Antibody variants against a HigA family antitoxin

The antibody Fv covered a largely helical surface of the HigA family addiction module antitoxin from Ruminococcus flavefaciens, where aromatic and aliphatic side chains lay among acidic ones. Every structure and binding effect described here was computed, not measured.

Target: MNEHIQFHPGYYLQEIIVDMNITVEEFSEITKINKEEINSILDGKIPVNADISKKLSDALCLSEELWLNLQKHYDEFVHNER

Starting design: VH: QVQLVQSGAEVKKPGSSVKVSCKASGGNILSYLISWVRQAPGQGLEWMGWIMGALGQTNYAQKFQGRVIITADESSNTAYMELNSLKSEDTAVYYCAKNRDEKTSSGRPVPTRGLGIWGQGTMVTVSS VL: DIVLTQTPLSLPVSLGDQASISCRSSQSLLHSDGNTYLHWYLQKPGQSPKLLIYKVSNRASGVPDRFSGSGSGTDFTLKISRVEAEDLGVYFCSQAVQGPQATFGAGTKLELK

In silico complex, binder last:
């Protein structure tokens, strides 16, 4: 049986932060996202919304749409797992 | 069970290009962190680059920057590695490999950066 | 660049022996997130590499408990408590601390005397 797994955007964010070899505090300073929000995203507890997506994209030179699409795909995955 | 199945062996002339495919089954290639690693005959392992397909992100080892292109295609569920301007020293087995995840105590998946599932390898021979 | 130095490069053994393989890193492999990204792979003759141990000491799925990993900082060890024929092959350590770029050791060939 094939299973379609989708990860919360926090999964990919974790990889980016680890790749940069910096602390969450340092990442908070770079992105202008408070560290409580970053930790909540990493833990999969809150979504990447439009404001967070813009801040991530500006800091990381990535598309806002990619982050929002990741969140959409995750939300659809969780809905279908019910 | 995620599996990675690669395209068949290739014989190439110097100056040409090769594109090796890596098809995923049991999962979605765009969701995975996929690396490409090569091994020349009788030699060790050499990391070439990786793709985070979900964000369209790639990173290449300095040695291959400018010659390697790594892509992923959702519709075919396949990752690709293209190596251009082939030389005899590019003769090697080329592997794709998927990052192993682990779960935190709360059950959240996180990448380990260890390469947990490997394709069977694709021999590319470059000879004149 | 992080350099991994494996010793020995060749390790002849008899079946049933204990084996120990060292991997020394030119820089600490401890990441600021508290993890140490040092991995071990086995490549049996004619096969793809397989992940044995991830993050120093965690056995991958299906890896027997005769394999154990240890170490910290720059100095790491893989031990096999009783070598079996299926354990023969080349062992590679690998680091993945900073950047997506992995670095591999040169390998240690575990072979029969």
């Amino acid at each position: 049986m094939n299973e379609h797994i989708q990860f919360h955007p926090g999964y990919y964010l974790q990889e980016i932060i680890v790749d940069m070899n910096i602390t969450v505090e340092e990442f908070s300073e770079i992105t202008k996202i408070n560290k409580e929000e970053i930790n909540s995203i990493l833990d999969g507890k809150i979504p990447v919304n439009a404001d967070i997506s813009k801040k991530l994209s500006d800091a990381l030179c990535l598309s806002e749409e990619l982050w929002l699409n990741l969140q959409k795909h995750y939300d659809e995955f969780v809905h279908n797992e019910r | 069970q995620v599996q990675l199945v690669q395209s068949g062996a290739e014989v190439k002339k110097p100056g040409s290009s090769v594109k090796v495919s890596c098809k995923a089954s049991g999962g979605n290639i765009l969701s995975y962190l996929i690396s490409w690693v090569r091994q020349a005959p009788g030699q060790g392992l050499e990391w070439m680059g990786w793709i985070m397909g979900a964000l369209g992100q790639t990173n290449y080892a300095q040695k291959f920057q400018g010659r390697v292109i790594i892509t992923a295609d959702e519709s075919s569920n396949t990752a690709y590695m293209e190596l251009n301007s082939l030389k005899s020293e590019d003769t090697a087995v080329y592997y794709c490999a998927k990052n192993r995840d682990e779960k935190t105590s709360s059950g959240r998946p996180v990448p380990t950066r260890g390469l947990g599932i490997w394709g069977q390898g694709t021999m590319v021979t470059v000879s004149s | 660049d992080i350099v991994l130095t494996q010793t020995p490069l060749s390790l002849p053994v008899s079946l049933g022996d204990q084996a120990s393989i060292s991997c020394r890193s030119s820089q600490s492999l401890l990441h600021s997130d508290g993890n140490t990204y040092l991995h071990w792979y086995l490549q049996k003759p004619g096969q793809s590499p397989k992940l044995l141990i991830y993050k120093v000491s965690n056995r991958a799925s299906g890896v027997p408990d005769r394999f154990s990993g240890s170490g910290s900082g720059t100095d790491f060890t893989l031990k096999i408590s009783r070598v079996e024929a299926e354990d023969l092959g080349v062992y590679f350590c690998s680091q993945a601390v900073q950047g997506p770029q992995a670095t591999f050791g040169a390998g240690t060939k575990l072979e029969l005397k």

HC and LC mark the antibody's heavy- and light-chain residues, numbered sequentially along each chain; unmarked residues are the target's.

1. The swaps HC Q57R and HC P111G replaced a glutamine touching Leu62 and a proline resting on Tyr11 and Glu15. Computed binding went up, making this variant the running best. The arginine lay against Ile16, the glycine only grazed Tyr11 and Glu15, and HC Asn59 gained a hydrogen bond to Asp19. Positive charge may have suited this acidic neighborhood, but neither swap was tested alone.

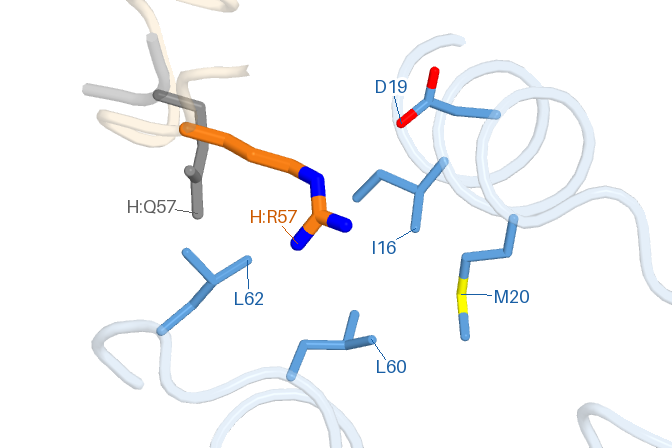
HC Q57R near Ile16, Asp19 and Leu62, with the old side chain gray, the new one orange and target residues blue. Each close-up shows one of several predicted models, with close polar atoms joined by dashes; the text counts only contacts that most of the models share.

2. HC G111K put lysine in place of the glycine grazing Tyr11 and Glu15. The variant underperformed badly in silico and was dropped. Lysine formed a hydrogen bond to Gln14 and a salt bridge to Glu15, but HC Leu33, HC Trp50 and HC Asp101 lost packing contacts. Accommodating it probably cost more than its bonds repaid.

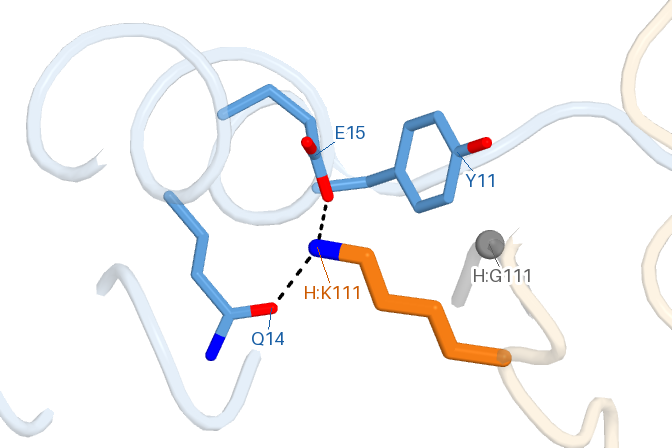
HC G111K beside Tyr11, Gln14 and Glu15, with the old binder laid onto the new pose.

3. HC P109L, at a proline touching Phe7, was paired with HC G111K beside Tyr11 and Glu15. Computed binding went down, and neither swap was kept. Leucine covered Phe7 and Tyr11, while lysine hydrogen-bonded to the Tyr11 backbone without a salt bridge to Glu15. Its charge may have been poorly compensated.

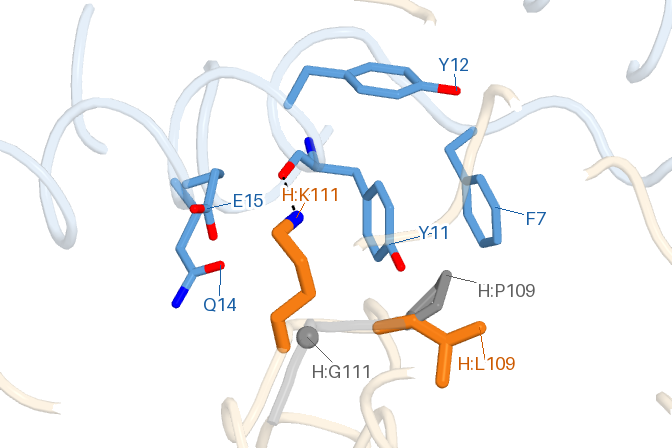
HC G111K and HC P109L among Phe7, Tyr11, Gln14 and Glu15.

4. HC G26D changed a glycine just within reach of Glu3, and LC Y37F removed the hydroxyl from a tyrosine against Val18. Computed binding held level, so the running best stood. The aspartate met Glu3, like charge against like, and phenylalanine preserved the Val18 contact, suggesting that the ring sufficed there.

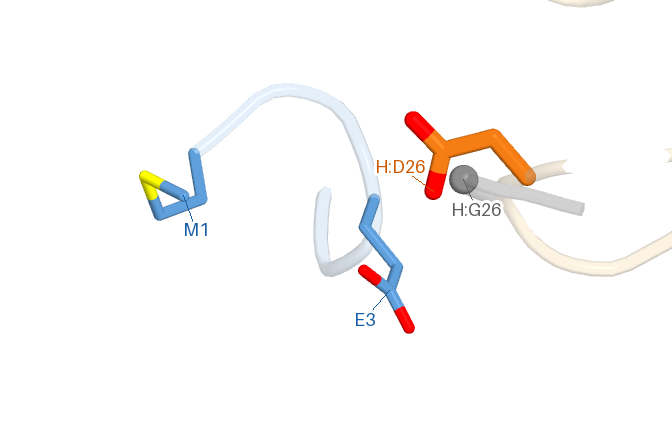
HC G26D with Met1 and Glu3.

5. HC G26A added a methyl group to the same glycine near Glu3. It made no appreciable difference in silico and was set aside. Alanine found no lasting contact, consistent with a peripheral position.

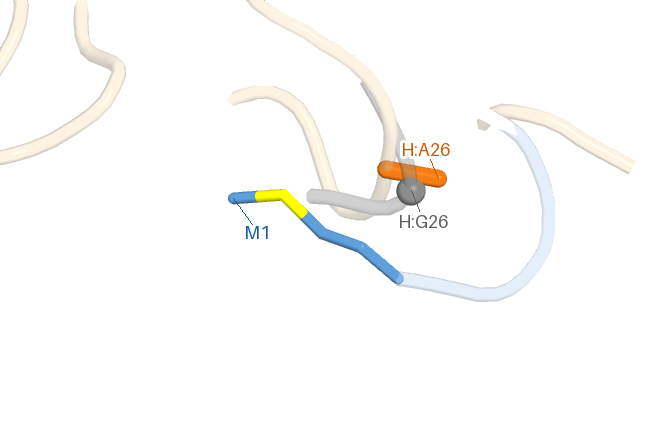
HC G26A with Met1.

6. HC N28S shortened an asparagine that brushed His4, while HC G111R replaced the glycine by Tyr11 and Glu15. The pair underperformed in silico and was discarded. Serine lost touch with the target. Arginine formed a salt bridge to Glu15, but HC Arg113 lost its bond to that residue's backbone and its packing on Asp19, so the two arginines may have competed.

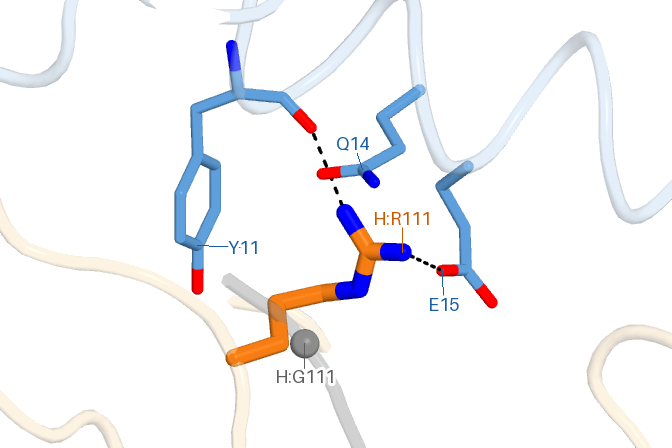
HC G111R beside Tyr11, Gln14 and Glu15.

7. HC R57F exchanged the arginine on Ile16 for an aromatic ring. With computed binding about the same, arginine stayed. Phenylalanine settled against Leu62, suggesting that hydrophobic contact could stand in for whatever the arginine offered.

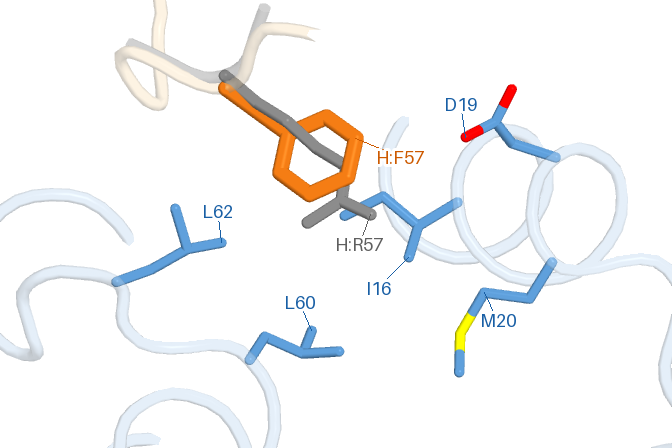
HC R57F near Ile16, Asp19 and Leu62.

8. LC G99T and LC P100V altered a glycine with a backbone-to-backbone hydrogen bond to Asp19 and a proline skimming the same residue. Computed binding hardly moved, and neither was retained. Threonine supplied its own hydrogen bond to Asp19 and valine remained marginal, apparently an even trade.

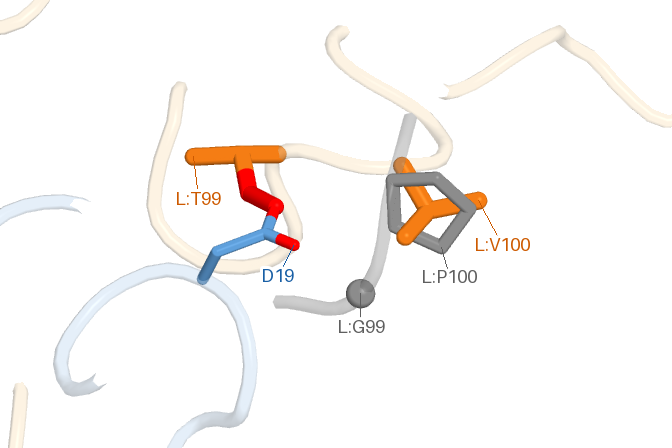
LC G99T and LC P100V by Asp19, with the old binder laid onto the new pose.

9. HC P109L alone replaced the proline on Phe7. The variant roughly matched the running best in silico and was not adopted. Leucine reached Ile5 as well as Phe7, to no evident benefit. This pointed to the lysine as the liability in variant 3.

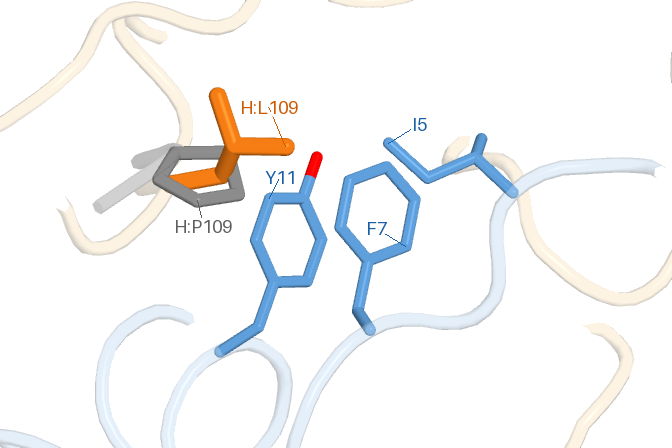
HC P109L with Ile5, Phe7 and Tyr11.

10. HC P109L and HC G111K, at the sites touching Phe7 and grazing Tyr11 and Glu15, were joined by LC P100Y, at the proline skimming Asp19. This variant outperformed the running best in silico and replaced it. The pose shifted: tyrosine lay across Glu15 and Val18, leucine covered Phe7 and Tyr11, and lysine bonded to Tyr11 and paired with Glu15. Only the tyrosine distinguished this variant from variant 3, so it probably supported a pose in which lysine fitted.

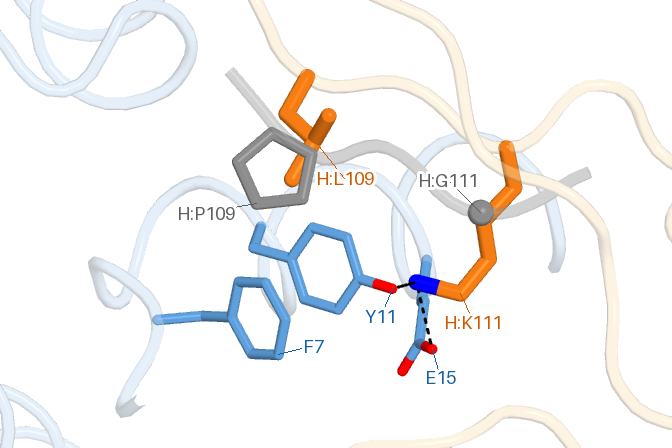
HC G111K and HC P109L with Phe7, Tyr11 and Glu15.

11. HC G26V and HC L33I changed residues lightly touching His4 and Glu15, respectively, and LC Y100H replaced the tyrosine on Glu15 and Val18. Computed binding went down sharply, and the swaps were rejected. In a shifted pose, valine brushed Asn2, isoleucine met Glu15, and histidine hydrogen-bonded to Glu15 but left Val18. Losing the tyrosine's packing was a plausible cause, though not an isolated one.

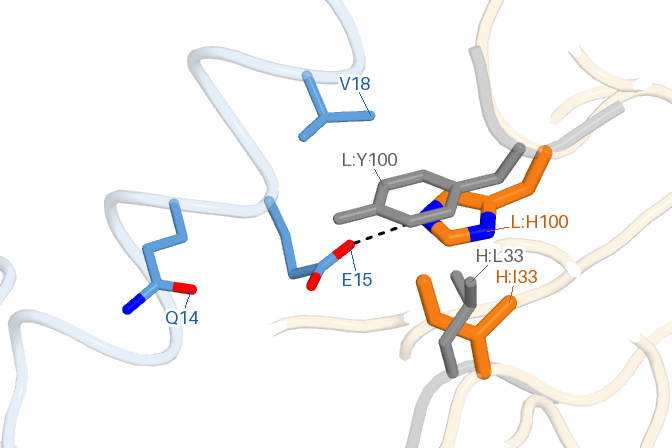
LC Y100H and HC L33I near Gln14, Glu15 and Val18.

12. HC G114A modified a glycine with no persistent target contact. Computed binding was essentially unchanged, and glycine remained. Alanine also stayed clear of the target, which likely explained the indifference.

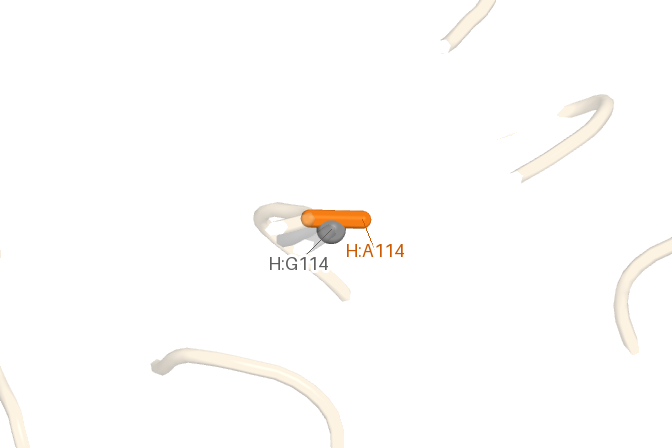
HC G114A, with no target residue near enough to draw.

13. HC L33F and HC L55F enlarged two leucines, the first grazing Glu15 and the second seated on Tyr12 and Ile16, while HC D101G removed an aspartate hydrogen-bonded to Tyr11. The variant underperformed by a wide margin in silico and was abandoned. No reliable pose emerged, so contacts could not explain the result. Crowding by the rings and loss of the Tyr11 bond were both possible.

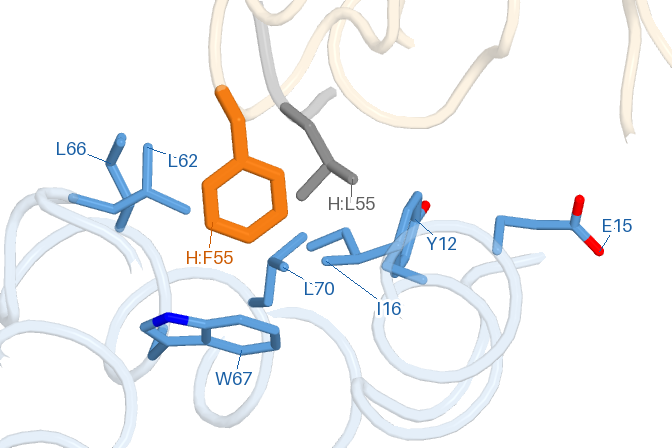
HC L55F with Tyr12, Ile16, Leu66 and Trp67.

14. HC R108K replaced an arginine that rested on Leu42 and formed a salt bridge to Asp43. With it came LC G99D, at a glycine brushing Val18, and LC Y100A, at the tyrosine on Glu15 and Val18. Computed binding went down steeply, leaving the running best in place. The complex could not be modelled with confidence. Removing the ring, adding acid near an acidic helix or altering the Asp43 partner might each have contributed.

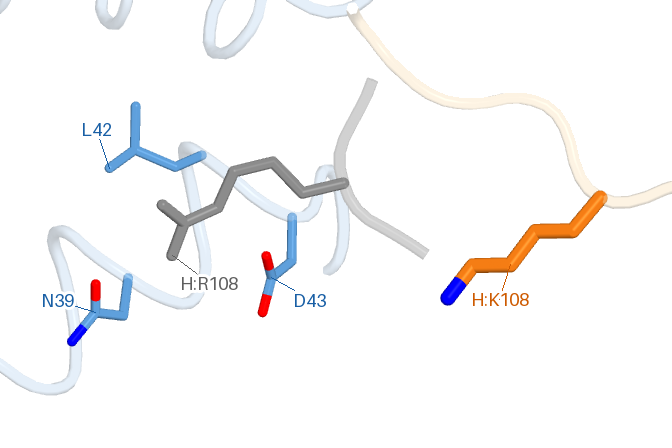
HC R108K near Asn39, Leu42 and Asp43, with the variant laid onto the earlier design's pose.

15. HC V110T exchanged a methyl for a hydroxyl on the valine touching Gln14. Computed binding went up, and the variant became the running best. Threonine hydrogen-bonded to Gln14, as did the backbone of HC Leu109. A similarly shaped but polar side chain seemed a better partner for the glutamine's amide.

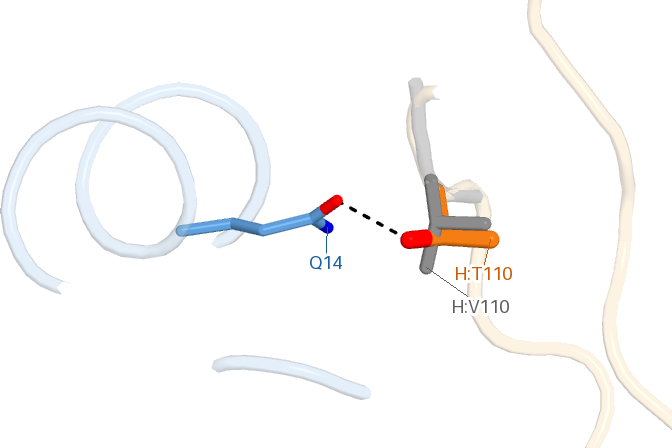
HC V110T beside Gln14.

16. HC S31L replaced a serine touching Phe7 and bonded to Tyr12, and HC R108M replaced the arginine engaging Asn39, Leu42 and Asp43. The variant underperformed in silico and was not kept. Leucine still touched Phe7, and methionine lay against His8, Gly10, Tyr11 and Asp43. The hydrogen bonds to Tyr12 and Asn39 and the Asp43 salt bridge were gone, and nonpolar contact apparently did not compensate.

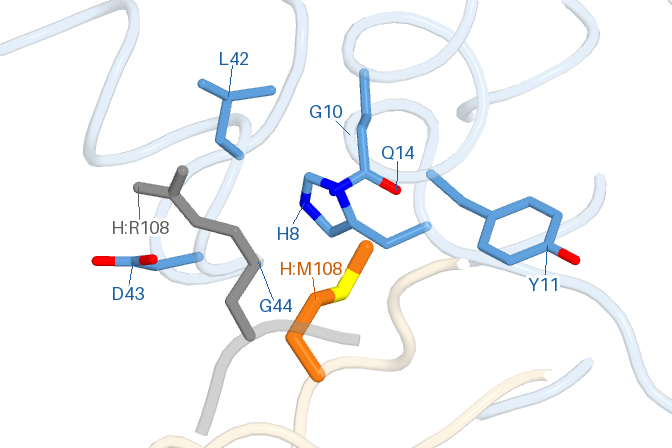
HC R108M among His8, Gly10, Tyr11 and Asp43.

Variant 15 was the overall best and far outperformed the start in silico, with a confidently predicted interface. It carried HC Q57R, HC P109L, HC V110T, HC P111K (by way of glycine) and LC P100Y.

Final design: VH: QVQLVQSGAEVKKPGSSVKVSCKASGGNILSYLISWVRQAPGQGLEWMGWIMGALGRTNYAQKFQGRVIITADESSNTAYMELNSLKSEDTAVYYCAKNRDEKTSSGRLTKTRGLGIWGQGTMVTVSS VL: DIVLTQTPLSLPVSLGDQASISCRSSQSLLHSDGNTYLHWYLQKPGQSPKLLIYKVSNRASGVPDRFSGSGSGTDFTLKISRVEAEDLGVYFCSQAVQGYQATFGAGTKLELK

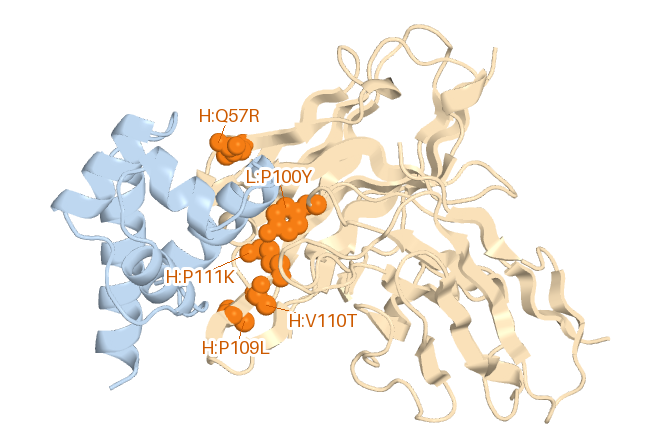
The final complex, with the target pale blue, the binder pale orange and side chains that differ from the start as orange spheres.

The predictions favored a binder combining packing and polar bonds along the helix from Tyr11 to Asp19. That meant an aromatic LC Tyr100 over Glu15 and Val18, together with a positive HC Lys111 at Glu15 and a hydrophobic HC Leu109 on Phe7 and Tyr11, plus a small hydrogen-bonding HC Thr110 at Gln14. They also supported keeping HC Ser31 at Tyr12, HC Leu55 on Tyr12 and Ile16, HC Asp101 at Tyr11 and HC Arg108 at Asp43, although these were changed only in combinations. HC position 57 tolerated arginine or phenylalanine, and alanine at HC 26 or HC 114 offered nothing. The predictions disfavored a long basic residue at HC 111 without LC Tyr100, and combinations that removed that tyrosine or traded polar anchors for hydrophobic bulk.